The target is a bacterial cytotoxic translational repressor of a toxin-antitoxin stability system.

Target sequence: MNSIQWTAKATKQLRKLKNTAMQKRIYTETQALANFPNCAKIKKLTDTERDYRLRIGDYRVFFSVDGAVRIICIEEVKKRDERT

Starting minibinder: GREEREREIARLRRRYRERFRRVRTADELLRTLREARRELRAEGVSPMPDRRFRELLREIEAERARPRVSRQLVASVLEEVENDVWQLWLASQ

Co-folded model of the target and the binder:
Amino acid sequence: MNSIQWTAKATKQLRKLKNTAMQKRIYTETQALANFPNCAKIKKLTDTERDYRLRIGDYRVFFSVDGAVRIICIEEVKKRDERT
Amino acid sequence: GREEREREIARLRRRYRERFRRVRTADELLRTLREARRELRAEGVSPMPDRRFRELLREIEAERARPRVSRQLVASVLEEVENDVWQLWLASQ
Repeated sequence: MNSIQWTAKATKQLRKLKNTAMQKRIYTETQALANFPNCAKIKKLTDTERDYRLRIGDYRVFFSVDGAVRIICIEEVKKRDERT
Repeated sequence: GREEREREIARLRRRYRERFRRVRTADELLRTLREARRELRAEGVSPMPDRRFRELLREIEAERARPRVSRQLVASVLEEVENDVWQLWLASQ
């Protein structure tokens, strides 16, 4: 199982939602990445700093994976932009 | 219950703020950071990334020659600790 680490940036982004139910949902579903890659709603990215994206409702959680030490680092929590 | 747990977390947050406010030297900051990290790991908190922890260690080391550690560095370390405490609060909800 993977260890999960949260960046200060991702934590600040999650706290800014000001919606405890959604914050808890995002946190809980993100902690399930301990079972990565046996997870749903994941897309692999070509970004140099963000290896994958986890979709949770209108939000996306971006994370990187260090498979050698089984560490998942939560890099960002962002709301989906529908108007690009 | 949840109300009791929330009061425990609020007390913990206040204790960390006070402990970091009293830090004057880089050595005191390092000791306080290591203590907080150990305590929060015992609570089951998902820690800051190892790369961030190593960055903080390097920044603290760079200030060891100073008579007082910068308040900006103390605030940065406290922010990481407060994010960990917030994880405890969220888990209790």

All structures and binding effects described here are computed predictions, with none measured in a laboratory.

Problem: What happens with Asn83Phe, in the binder's fourth helix?

Solution: A large predicted loss. Asn83 rests against target Thr11 and hydrogen-bonds to target Arg15, whereas the mutant cannot be placed reliably. The ring may be too bulky here. The starting design remains the template, the best design so far.

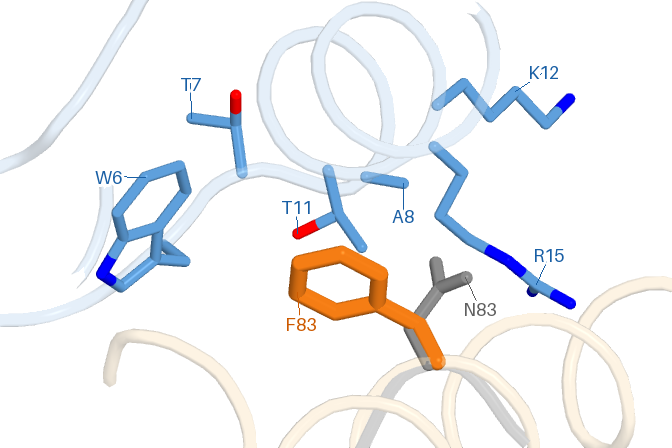
Asn83Phe overlaid on the template's pose near target Thr11 and Arg15, with the old side chain gray, the new one orange and target residues blue. Each close-up shows one of several predicted models, with close polar atoms joined by dashes; the description keeps to bonds found in a majority of the models.

Problem: How does the binder fare with Pro49Leu in a loop and Arg51Lys in the third helix?

Solution: The pair is predicted to weaken binding greatly. Pro49 nestles against target Trp6, Thr7 and Cys73, and Arg51 forms a salt bridge with target Glu75. The mutant keeps the positive charge but has no dependable pose, so proline's rigidity, arginine's reach or both may matter.

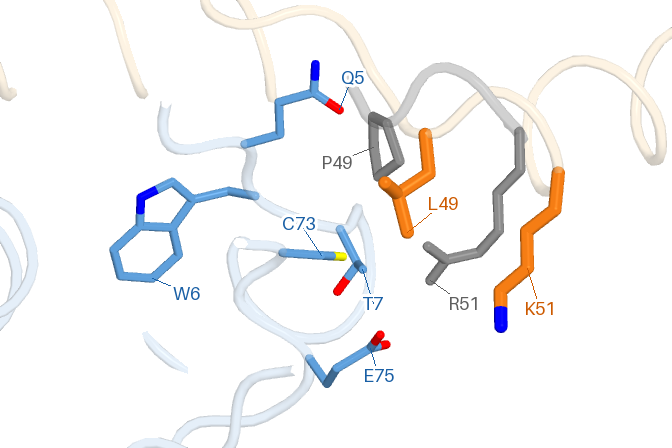
Pro49Leu and Arg51Lys beside target Trp6, Thr7, Cys73 and Glu75.

Problem: What does Trp86Phe do in the fourth helix?

Solution: It brings a predicted loss. Like tryptophan, phenylalanine touches target Thr11, Leu14, Arg15 and Gln23, but the binder's loop loses hydrogen bonds to target Gln31 and Trp6 and its packing against Cys73. Perhaps the smaller ring changes how the whole binder sits.

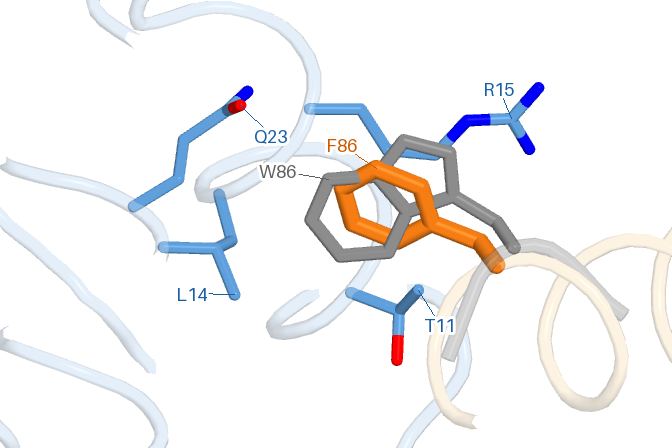
Trp86Phe among target Thr11, Leu14, Arg15 and Gln23.

Problem: What about Glu82Asp with Leu90Gln, in the same helix?

Solution: Binding is predicted to weaken sharply, and the mutant's placement is uncertain. Glu82 has no stable target contact, while Leu90 lies against target Gln23, Lys24 and Tyr27. A polar amide may suit that ring and those side-chain carbons poorly, though the edits are not tested separately.

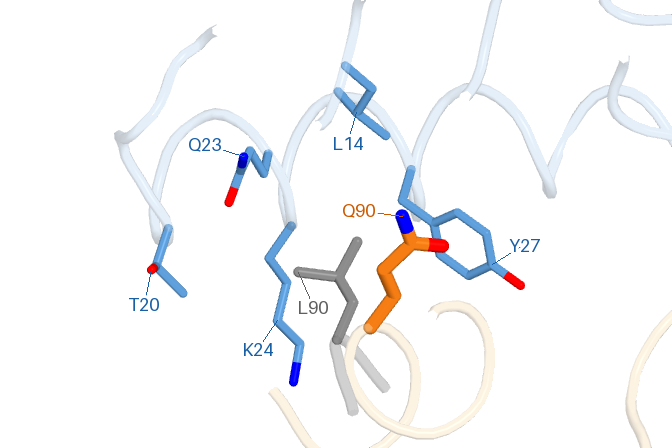
Leu90Gln overlaid on the template's pose near target Gln23, Lys24 and Tyr27.

Problem: How does that helix take Glu80Arg and Leu90Pro?

Solution: The predicted loss is large, with no reliable pose. Glu80 only grazes target Ala8. Proline removes leucine's branched packing surface and a backbone hydrogen-bond donor that helices use, making it the likelier cause.

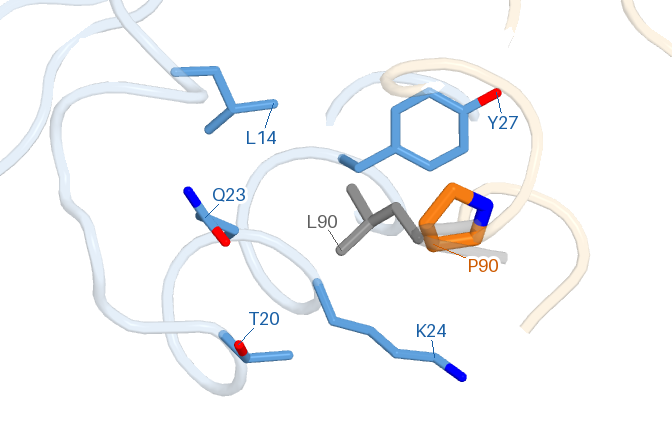
Leu90Pro superimposed on the template's pose beside target Gln23, Lys24 and Tyr27.

Problem: What follows from Asp50Gln in the third helix and Glu79Tyr in the fourth?

Solution: They are predicted to weaken binding. Gln50 keeps aspartate's backbone hydrogen bond to target Gln5 but drops the side-chain one. Tyr79 trades a salt bridge with target Lys12 for glancing contact, and binder Pro47 loses its backbone bond to target Trp6. Either edit could be responsible.

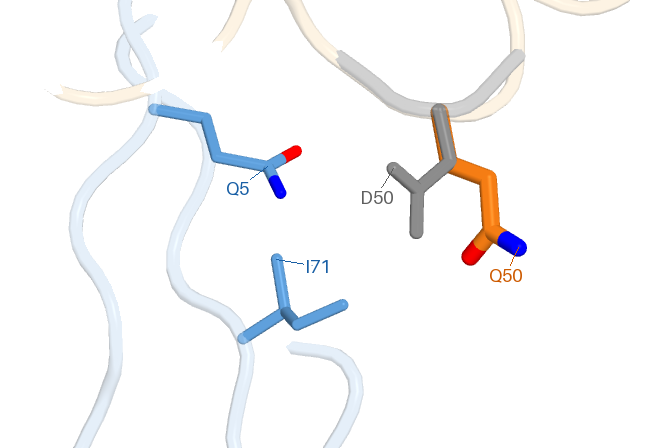
Asp50Gln near target Gln5 and Ile71.

Problem: What if the third helix carries Asp50His and Arg51Lys?

Solution: A predicted loss results. His50 merely brushes target Gln5, and Lys51 does not keep the bridge to target Glu75, suggesting that charge alone is insufficient. Hydrogen bonds to target Gln31 and Trp6 also disappear, as does binder Gln87's packing against target Tyr27.

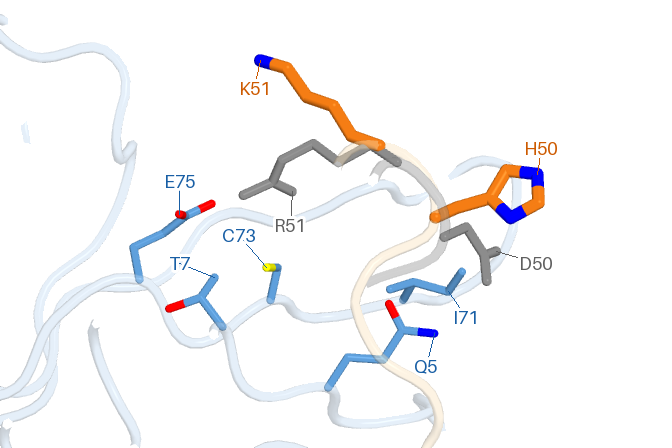
Asp50His and Arg51Lys with target Gln5, Cys73 and Glu75.

Problem: What is the effect of Gly1Ser, at the binder's tip, with Arg51Ala?

Solution: This mutant is predicted to weaken binding, and its position is unresolved. Gly1 has no lasting target contact, so the probable cause is alanine's inability to pair with target Glu75.

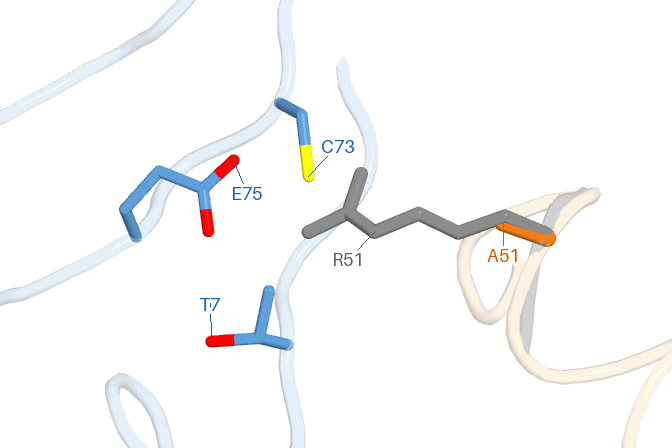
Arg51Ala near target Thr7, Cys73 and Glu75.

Problem: How do two glutamates, Arg51Glu and Leu90Glu, affect the binder?

Solution: They give a large predicted loss and no trustworthy pose. In the template's arrangement, one would face the like charge of target Glu75, and the other would replace hydrophobic packing at target Tyr27. Both are plausibly costly.

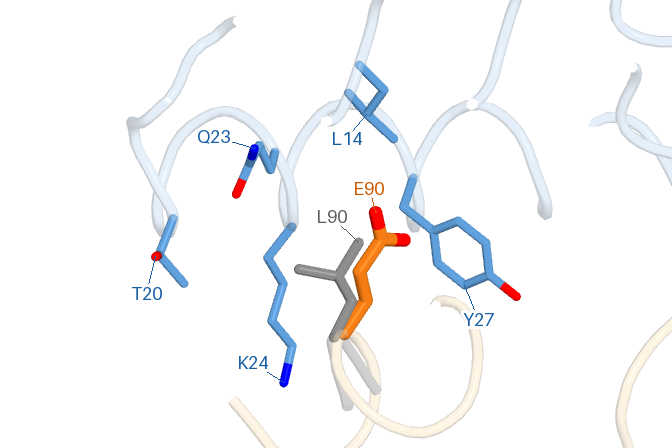
Leu90Glu overlaid on the template's pose by target Gln23, Lys24 and Tyr27.

Problem: What does Pro47Ala do in the binder's loop?

Solution: It is predicted to strengthen binding. Ala47 keeps the backbone hydrogen bond with target Trp6 and now also packs against it, perhaps because the loop settles more freely. Binder Gln87 gains a hydrogen bond to target Thr11 but stops packing against Tyr27, and hydrogen bonds to target Gln31 and Arg15 are lost. This mutant becomes the template.

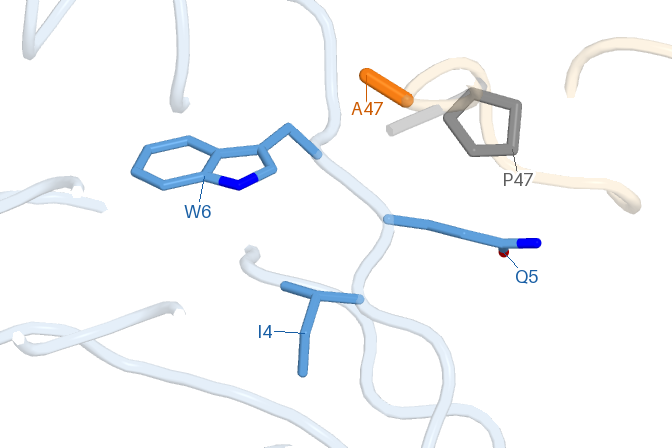
Pro47Ala alongside target Ile4, Gln5 and Trp6.

Problem: What comes of Ser46Asn and Ala47Glu in that loop?

Solution: A steep predicted loss, with no dependable placement. Ser46 only skims target Ile4 and Gln5, while Ala47 sits against target Trp6, where a charged carboxylate may be hard to accommodate.

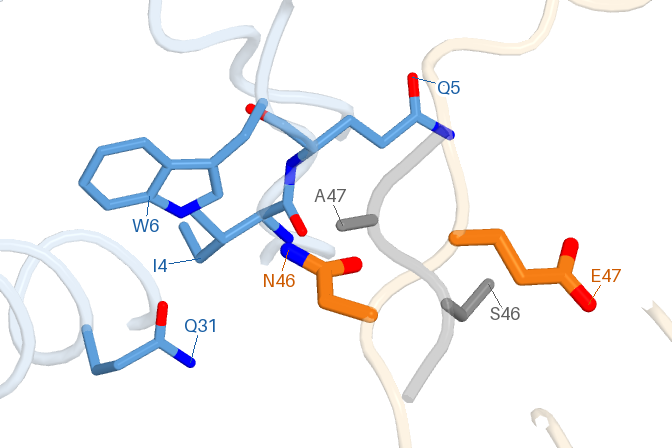
Ala47Glu and Ser46Asn overlaid on the template's pose near target Ile4, Gln5 and Trp6.

Problem: And Ser46Asn paired with Gln87Leu in the fourth helix?

Solution: A predicted gain, and both edits join the template. Gln87 touches target Trp6 and hydrogen-bonds to Thr11; leucine gives up that bond and packs against target Trp6, Thr11 and Tyr27. This aromatic patch seems to favor a hydrophobic partner. Asn46 stays peripheral, and its acceptance here points to Glu47 as the previous mutant's problem.

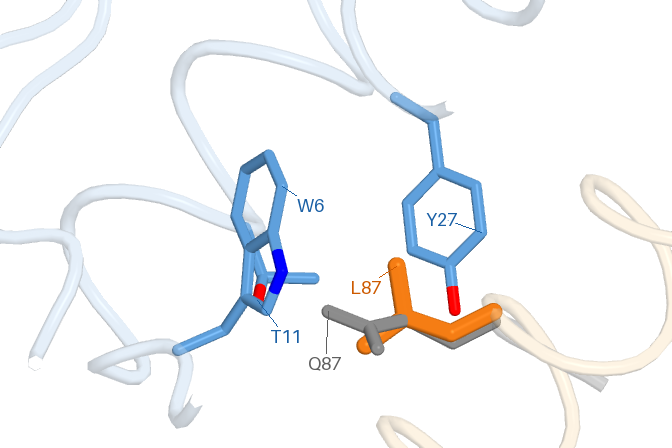
Gln87Leu among target Trp6, Thr11 and Tyr27.

Problem: How do Met48Ser in the loop and Arg51His just beyond it fare?

Solution: Together they are predicted to weaken binding greatly. His51 loses the bridge to target Glu75 and only grazes Cys73. Binder position 48 shifts its faint contact from target Gln5 to Trp6, while binder Ala47 stops packing there. This fits a need for arginine, though Ser48 may contribute.

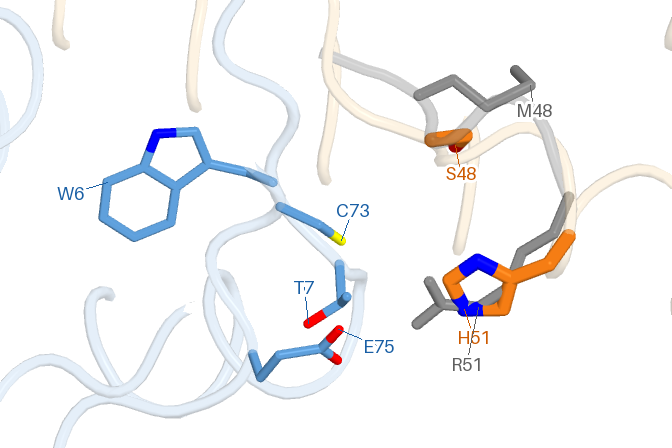
Arg51His and Met48Ser near target Trp6, Cys73 and Glu75.

Problem: What happens with Ala47Tyr in the loop and Ser92Tyr in the fourth helix?

Solution: Binding is predicted to strengthen, and the template takes both edits. Tyr47 retains alanine's contacts with target Trp6 and reaches target Tyr27, adding packing and a hydrogen bond. Binder position 92 just brushes target Lys24 before and after, so Tyr47's ring and hydroxyl are the likelier, though unproven, source of the gain.

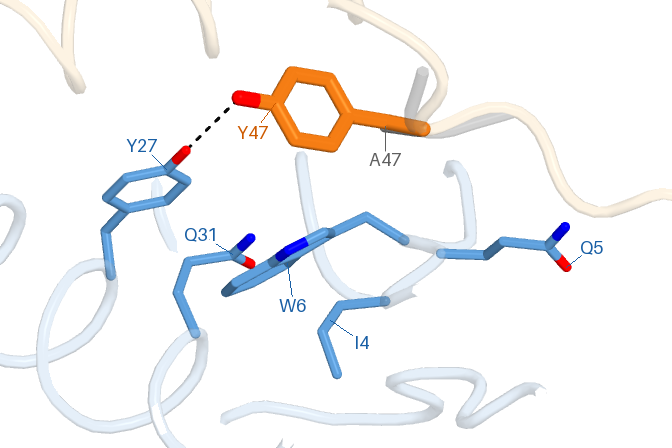
Ala47Tyr with target Trp6, Tyr27 and Gln31.

Problem: What do Leu57Val in the third helix and Asn83Asp in the fourth change?

Solution: Predicted binding is essentially unchanged, so the template stays. Asp83 still touches target Thr11 and adds a salt bridge with Arg15, while binder position 57 has no steady contact in either form. The cost of pulling water off the charges may offset the bridge.

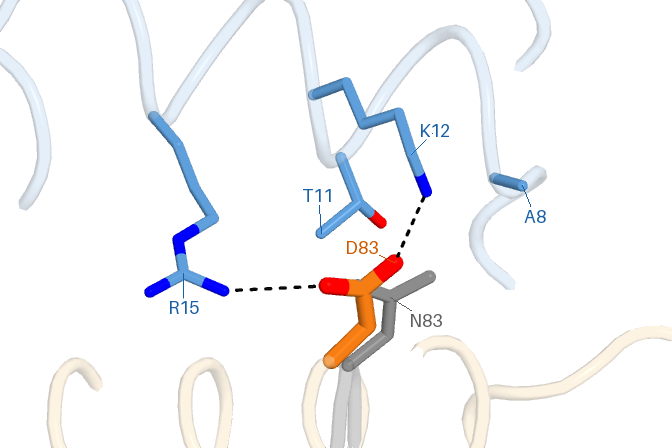
Asn83Asp beside target Thr11 and Arg15.

Problem: What about Val45Phe in the loop with Asp84Met in the fourth helix?

Solution: A large predicted loss. Neither position holds the target before or after, yet binder Tyr47 loses its packing against target Trp6 and Tyr27 and its hydrogen bond to the latter. New contacts with target Gln5 and Arg15 do not compensate. The effect looks indirect, and the contacts do not reveal its cause.

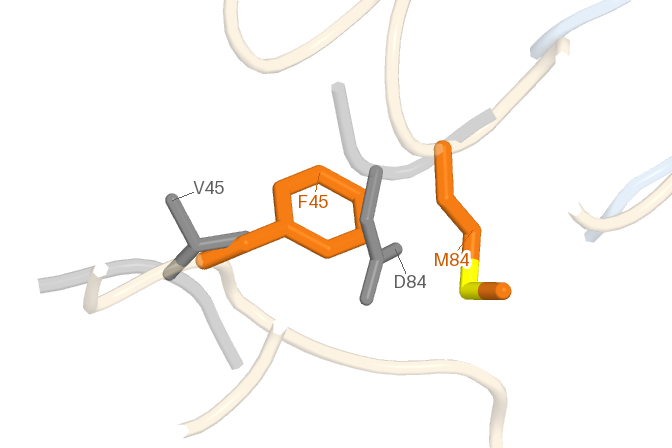
Asp84Met and Val45Phe, with no target residue close enough to draw.

The best design carries Ser46Asn, Pro47Tyr, Gln87Leu and Ser92Tyr, a large predicted gain over the start, with a confidently modelled interface.

Final sequence: GREEREREIARLRRRYRERFRRVRTADELLRTLREARRELRAEGVNYMPDRRFRELLREIEAERARPRVSRQLVASVLEEVENDVWLLWLAYQ

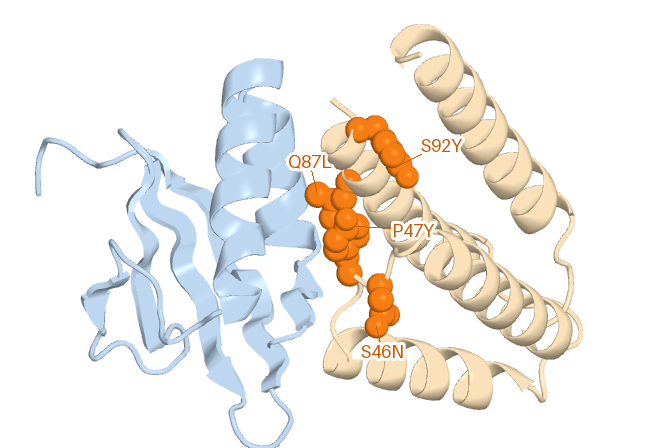
The final complex, with the target pale blue, the binder pale orange and side chains that differ from the start as orange spheres.

For this target, the predictions favor a binder that hydrogen-bonds along the strand at target Gln5 and Trp6 and covers the neighboring helices with hydrophobic side chains. On the binder's loop and third helix, that means Tyr47 spanning target Trp6 and Tyr27, a compact Pro49, Asp50 bonding to target Gln5, and Arg51 reaching target Glu75. On its fourth helix, it means the large ring of Trp86, leucines at 87 and 90, and a small polar residue, asparagine or aspartate, at 83.

The predictions disfavor phenylalanine at binder positions 83 and 86. Paired edits also argue, less directly, against replacing Asp50 or Arg51, putting glutamate at 47, putting a polar residue or proline at 90, and enlarging 45 and 84 together.